Client: The target is an outer-membrane lipoprotein carrier protein from a candidate division WOR-3 bacterium: MKKLLLLLFLFSACIPRKVLRKELDIEKFQQHLRELYEELSNCEVKGSYTFKATNFNLSGKFSMIKKGKEWILVLQNPINPSIIKVNEDTLPIKDILFQDWESSSIKYEILGNSIKLHYKDSSVIKIETFNSLPHQISYDGITAILTYSEGKLKQIKIQSDEGILDLKLIY

The starting minibinder is: SEEEKKQRLIAAALAILIINALLFIVAIFSAAASGKKKKKKKSSSEEQQKFLKKAASSFKKSFKSFKKIVKSSSN

Structure prediction before any mutation:
């Protein structure tokens, strides 16, 4: 009896296949998203852009700086640089940056390194992760591919049926 | 001077496209960071969904507008 119970205990100490296939650590993933959010909201970004569509290709450099309530974008193409100033009050950026995003209506479905976010109206955000970082995001016919180097977001490639916008970032 | 106006229109449209692309990404980050915590009221979830759809729509519209401006400028 006692030896049989010990044997059963030893067998129950084996890790079930379900436990070995751990879910994505949501807290670690959400912390990485907060860090990425803060990094992008600092508004001091340089890089290159490439816009591709059917029979059209445009590339150049950009830099973006926020001074007070004014966003200053400097766009360089092969011809002349352009300086575009955008007032923050005309953008919904404040509604994005510091909103308290507590929600019980958003439900996760996690499968390995993939996560699906579900909303009431059947809209689905699909996020593929790598090292608890978002690597690919799909929502509403838009696919964004995110590439990292040394823990920093280095490339955002956004694809839709209208074409491709490729942003390479330099910090 | 007409060429300068075309180039400035293209630059403005491109700036708006880049800003809307970043807003779309930030909106996704915000929505995903807030999910699965207990307790938010459904009205909060509906606001996040409306905002996310607005960000995606704004990006798609700016993408399409930029394409159209570039095509008409090349004529």
């Amino acid at each position: 009896m006692k030896k049989l119970l010990l044997l059963l205990f030893l067998f129950s100490a084996c890790i079930p296949r379900k436990v070995l296939r751990k879910e994505l650590d949501i807290e670690k993933f959400q912390q990485h998203l907060r860090e990425l959010y803060e990094e992008l909201s600092n508004c001091e970004v340089k890089g290159s852009y490439t816009f591709k569509a059917t029979n059209f290709n445009l590339s150049g450099k950009f830099s973006m700086i926020k001074k007070g309530k004014e966003w200053i974008l400097v766009l360089q193409n092969p011809i002349n640089p352009s300086i575009i100033k955008v007032n923050e009050d005309t953008l919904p950026i404040k509604d994005i940056l510091f909103q308290d995003w507590e929600s019980s209506s958003i439900k996760y479905e996690i499968l390995g390194n993939s996560i699906k976010l579900h909303y009431k109206d059947s809209s689905v955000i699909k996020i593929e992760t790598f090292n608890s970082l978002p690597h690919q995001i799909s929502y509403d016919g838009i696919t964004a591919i995110l590439t990292y180097s040394e823990g920093k977001l280095k490339q955002i490639k956004i694809q839709s049926d209208e074409g491709i916008l490729d942003l390479k970032l330099i910090y | 001077s007409e060429e300068e106006k075309k180039q400035r229109l293209i630059a403005a449209a491109l700036a708006i496209l880049i800003i809307n692309a970043l807003l779309f990404i930030v909106a996704i980050f915000s929505a995903a960071a807030s999910g699965k915590k207990k307790k938010k009221k459904k009205s909060s979830s509906e606001e996040q969904q409306k905002f996310l759809k607005k960000a995606a729509s704004s990006f798609k519209k700016s993408f399409k507008s930029f394409k159209k401006i570039v095509k008409s400028s090349s004529n």

What is the site like?

Consultant: It is largely hydrophobic, formed by strands and helices with acidic loops nearby, and two binder helices lie against it. All structures and outcomes here are computed predictions, which real binding may not follow.

Client: In the binder, is binding lost with leucine 22 to valine, phenylalanine 24 to tryptophan, alanine 27 to tryptophan and alanine 31 to arginine?

Consultant: Yes, predicted binding declines sharply, leaving no reliable pose. On the first helix, Leu22 originally meets target Met64, and Phe24 target Tyr139. Both alanines only graze the target, so bulky replacements may not fit, but no single mutation can be blamed.

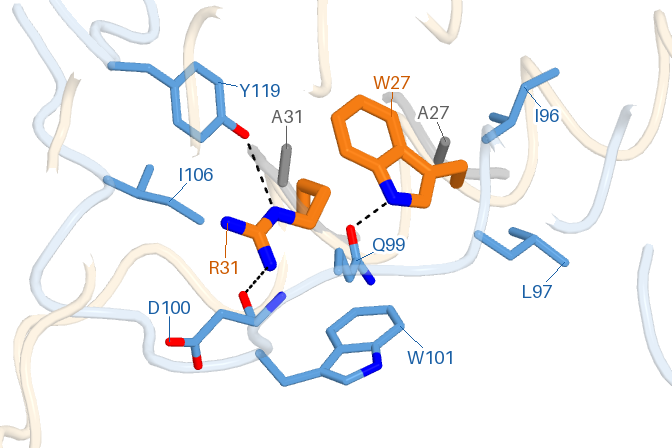
Alanine 31 to arginine and alanine 27 to tryptophan near target Ile96, Trp101 and Tyr119, with old side chains gray, new ones orange and target residues blue. Here and below, any dashes link polar atoms that lie close in one sampled model; the text counts only contacts that most of the models share.

Client: Is phenylalanine 63 to valine likely to make the binder stickier?

Consultant: No, likely less sticky, with an uncertain pose. This second-helix ring lies against target Phe51 and the Glu162 to Ile164 stretch, which valine probably cannot span.

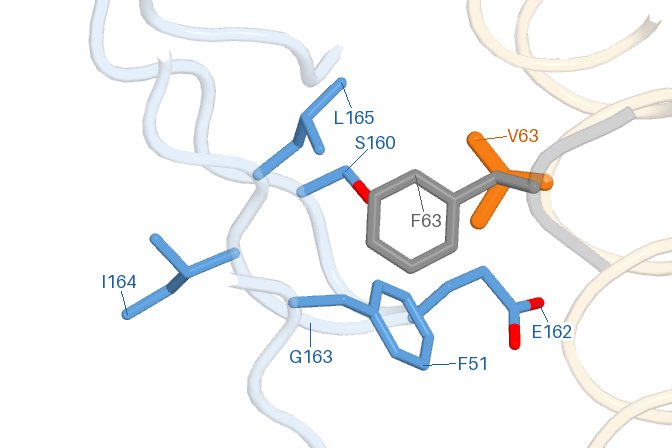
Phenylalanine 63 to valine, laid onto the earlier pose, near target Phe51, Glu162 and Ile164.

Client: How would phenylalanine 66 to leucine change the interaction?

Consultant: It would weaken it, and the modelled placement becomes doubtful. Phe66 rests on target Phe51 and Leu58. Leucine is also hydrophobic, so the ring's size or flatness seems to matter.

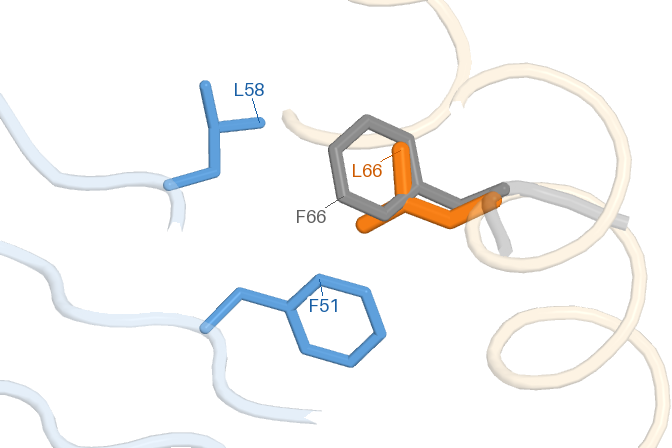
Phenylalanine 66 to leucine beside target Phe51 and Leu58.

Client: Is binding lost with alanine 11 to lysine, isoleucine 19 to tryptophan, phenylalanine 51 to tyrosine and lysine 60 to histidine?

Consultant: Yes, predicted binding declines, with no dependable pose. Tryptophan may crowd target Leu73 and Val86, where Ile19 sits, and histidine probably forfeits Lys60's salt bridge to target Asp140. The four effects cannot be separated.

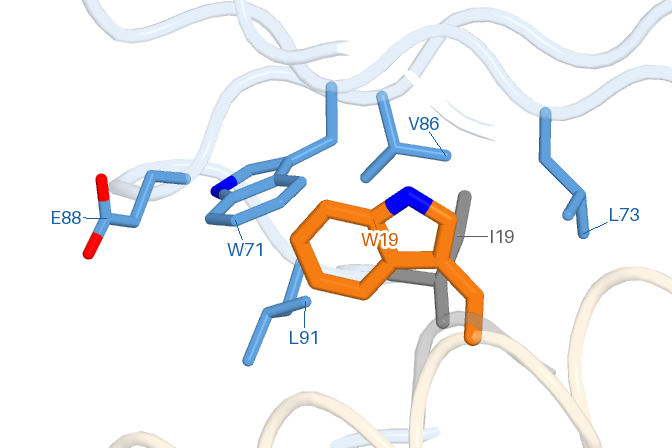
Isoleucine 19 to tryptophan near target Trp71, Leu73 and Val86.

Client: Is the binder likely to be stickier with its phenylalanine 51 changed to glutamate?

Consultant: No, likely less sticky, and its position is unclear. The ring lies against target Asp95, Ile96 and Trp101. Glutamate would bring negative charge to an aspartate and two hydrophobic neighbours.

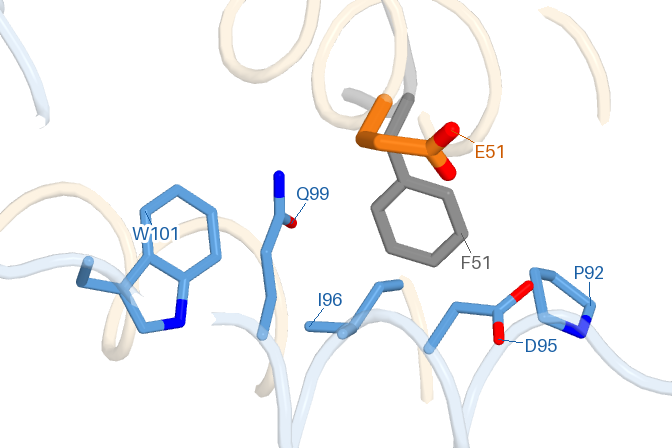
Phenylalanine 51 to glutamate near target Asp95, Ile96 and Trp101.

Client: How would phenylalanine 51 to glycine change things?

Consultant: It would weaken the predicted interaction, again without a trustworthy pose. Glycine adds no charge, so losing the ring's packing is a plausible common cause. It may also loosen the helix.

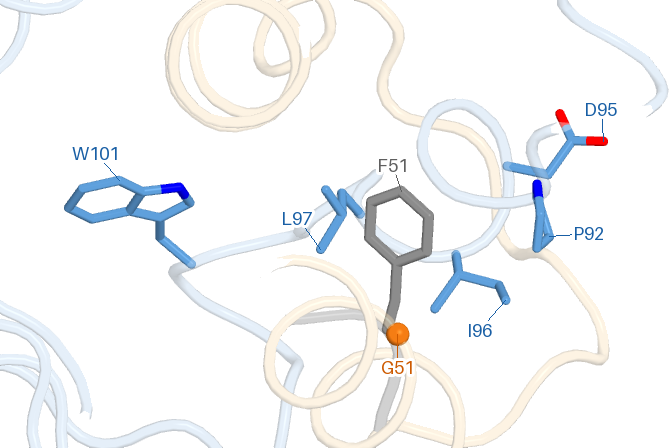
Phenylalanine 51 to glycine near target Ile96 and Trp101.

Client: Is binding lost with alanine 56 to methionine?

Consultant: Yes, predicted binding falls steeply, and no clear pose emerges. Ala56, on the second helix, touches target Tyr139. Methionine may sit awkwardly there, though the contacts don't establish why.

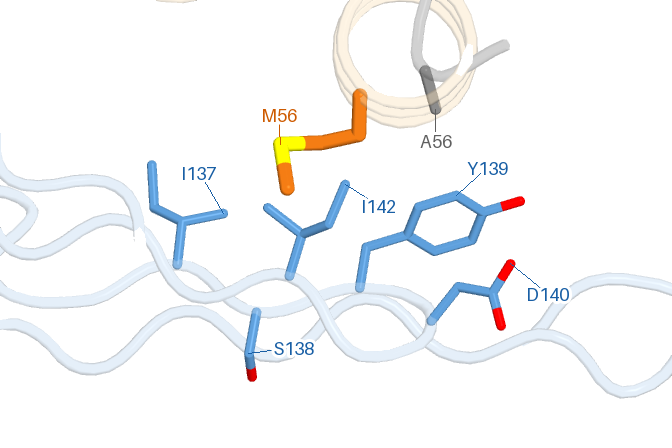
Alanine 56 to methionine near target Tyr139, Asp140 and Ile142.

Client: Is leucine 23 to arginine likely to make it stickier?

Consultant: Yes, likely much stickier, and this mutant becomes the running best. Leu23 touches target Pro92 and Ile93, whereas arginine lies against target Leu91. That small shift doesn't explain so large a gain.

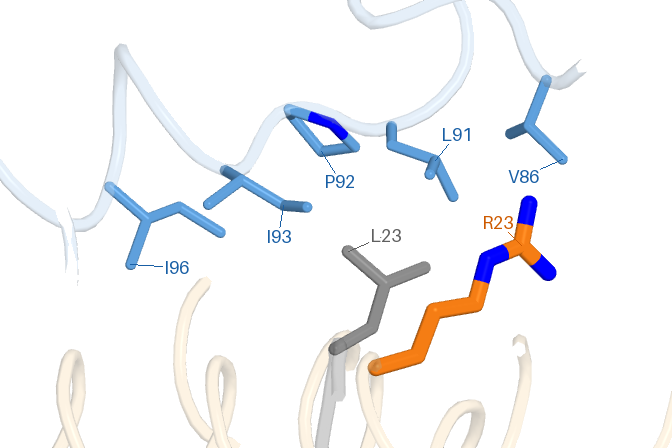
Leucine 23 to arginine near target Leu91, Pro92 and Ile93.

Client: On that design, how would leucine 14 to tyrosine, phenylalanine 24 to leucine, isoleucine 28 to serine and lysine 64 to histidine change the interaction?

Consultant: They would weaken it greatly, leaving the modelled pose in doubt. Serine puts a small polar group where Ile28 meets target Ile125, Ile137 and Tyr139. That is one suspect, but Leu14, Phe24 and Lys64 all touch the target too.

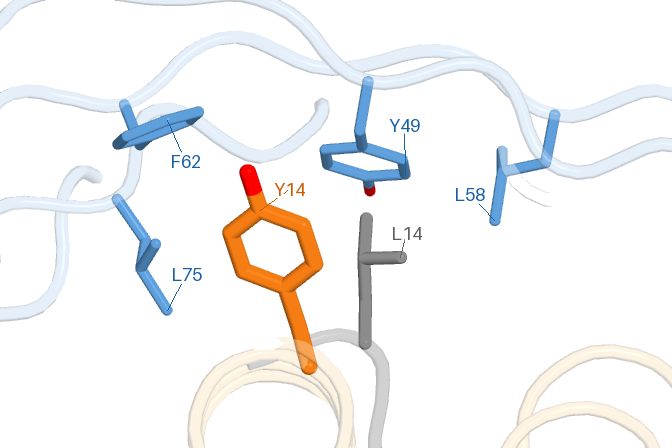
Leucine 14 to tyrosine near target Tyr49, Phe62 and Leu75.

Client: Is binding lost with leucine 17 to phenylalanine?

Consultant: Yes, predicted binding drops heavily, with no convincing pose. Leu17 fits against target Phe51 and Leu165, where a rigid ring may be too bulky.

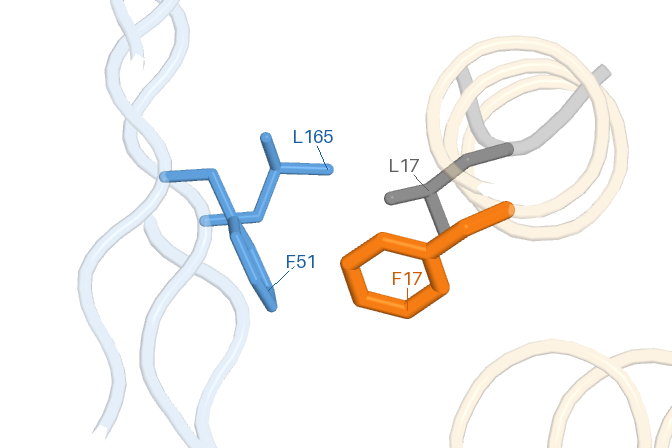
Leucine 17 to phenylalanine beside target Phe51 and Leu165.

Client: Is alanine 21 to valine likely to make it stickier?

Consultant: No, likely far less sticky, and the placement is unreliable. Ala21 only brushes target Ile158 and Leu165. Branched valine may not fit that gap, and it suits a helix less well.

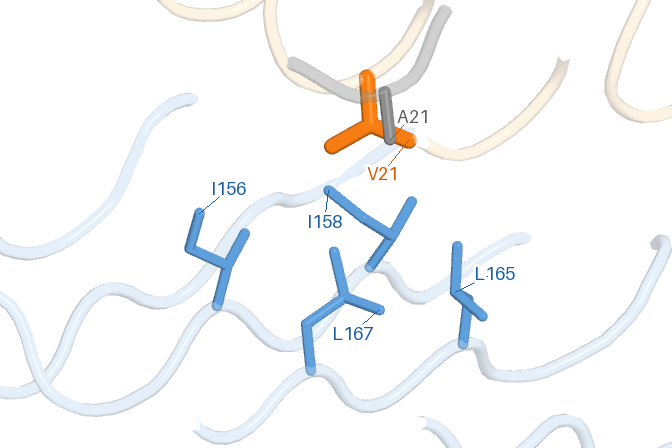
Alanine 21 to valine near target Ile158 and Leu165.

Client: How would leucine 22 to arginine change the interaction?

Consultant: It is predicted to strengthen it, giving a new running best. Leucine touches target Met64. Arginine instead lies along target Trp71, hydrogen-bonds to the backbone of target Leu40 and forms a salt bridge with target Glu88. These partners apparently outweigh the like charge of target Lys66 nearby.

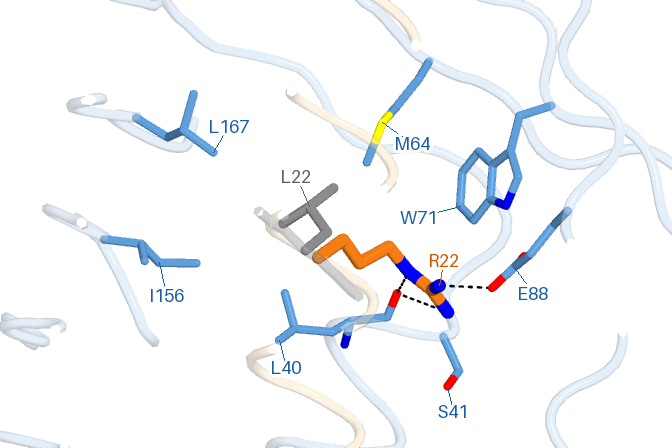
Leucine 22 to arginine near target Leu40, Trp71 and Glu88.

Client: With both arginines kept, is binding lost with lysine 53 to leucine?

Consultant: Yes, predicted binding declines sharply. Lysine's salt bridge to target Asp121 gives way to packing against target Tyr119, and binder Arg22 loses its bridge to target Glu88. Hydrophobic contact seems a poor substitute here.

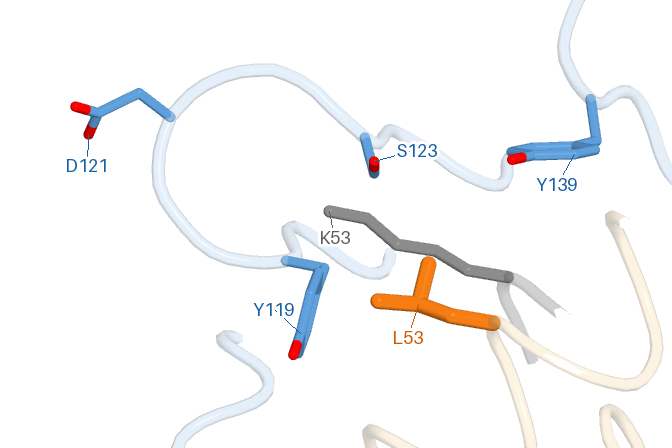
Lysine 53 to leucine near target Tyr119 and Asp121.

Client: Are valine 26 to methionine, serine 30 to glutamate, glutamate 46 to aspartate and glutamine 49 to tyrosine likely to make it stickier?

Consultant: Yes, likely stickier, and all four join the running best. Binder Tyr49 keeps glutamine's hydrogen bonds to target Asp121 and Ser123 and adds packing against both. Met26 retains target Tyr37 and Leu40 while trading Ile93 for Ser41. Glu30 meets target Tyr37, and Asp46 makes no lasting contact. Binder Arg23 also takes over the Glu88 bridge from Arg22. No one mutation can claim the gain.

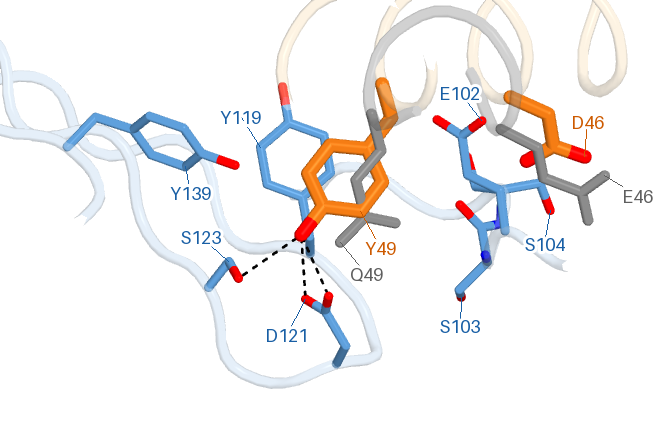
Glutamine 49 to tyrosine and glutamate 46 to aspartate, with target Ser104, Tyr119, Asp121 and Ser123.

Client: How would isoleucine 25 to lysine, alanine 33 to glutamine, serine 34 to asparagine and serine 58 to threonine change the interaction?

Consultant: They would weaken it severely, with no credible modelled pose. Ile25 sits among target Leu40, Ile156 and Ile158, where burying a charge is probably costly, though the other mutations may contribute.

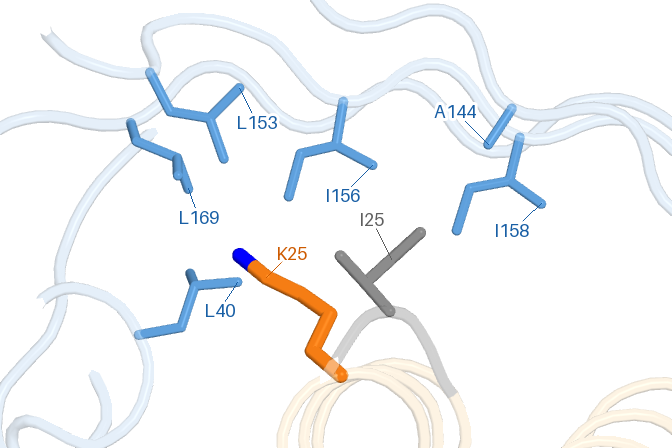
Isoleucine 25 to lysine, laid onto the earlier pose, near target Leu40, Ile156 and Ile158.

Client: Is binding lost with leucine 14 to glutamine, lysine 42 to phenylalanine, leucine 52 to methionine and alanine 56 to leucine?

Consultant: No, predicted binding is about the same, so the running best stands. Gln14 keeps target Tyr49 and trades Leu75 for Phe51, Met52 loses target Tyr119, and position 42 still has no steady partner. Leu56 extends from target Tyr139 to Asp140 and Ile142, so bulk alone probably doesn't explain the earlier methionine result there.

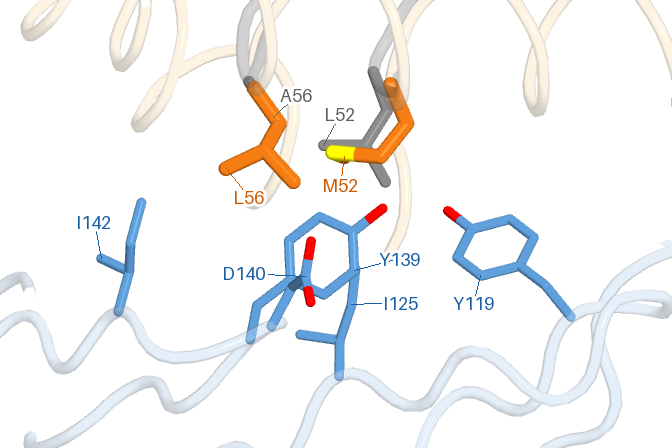
Leucine 52 to methionine and alanine 56 to leucine near target Ile125, Tyr139 and Ile142.

Client: Which design is best overall?

Consultant: The one with Arg22, Arg23, Met26, Glu30, Asp46 and Tyr49, predicted with a confident interface to bind far better than the start: SEEEKKQRLIAAALAILIINARRFIMAIFEAAASGKKKKKKKSSSDEQYKFLKKAASSFKKSFKSFKKIVKSSSN

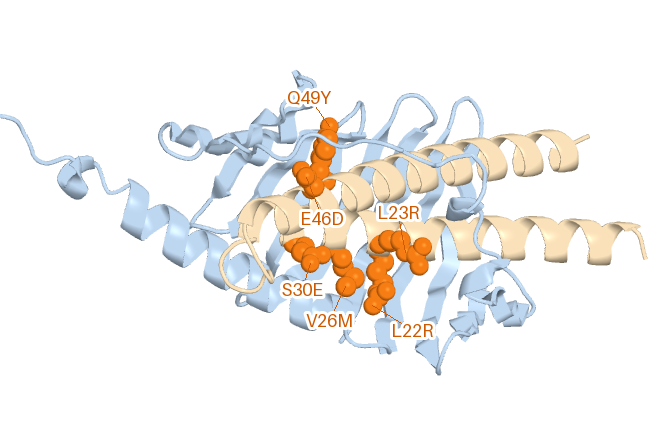
The final complex, with the target pale blue, the binder pale orange and side chains differing from the start as orange spheres.

Client: What does this target want from a binder?

Consultant: The predictions favor a closely fitted hydrophobic face with well-placed polar partners. On the binder, that means leucine at 17, alanine at 21 and phenylalanine at 63 and 66. Grouped mutants suggest, less firmly, keeping Ile19, Phe24, Ile25 and Ile28, and adopting Met26 and Tyr49.

Arginine is favored at 22 and 23, near target Glu88, and lysine at 53, although its bridge to target Asp121 is not seen in the final model. Binder Lys60 and Lys67 pair with target Asp140 and Glu162.

The predictions argue against extra bulk at 17 or 21, smaller side chains at 63 or 66, glutamate or glycine at 51, methionine at 56 and, probably, a buried charge at 25.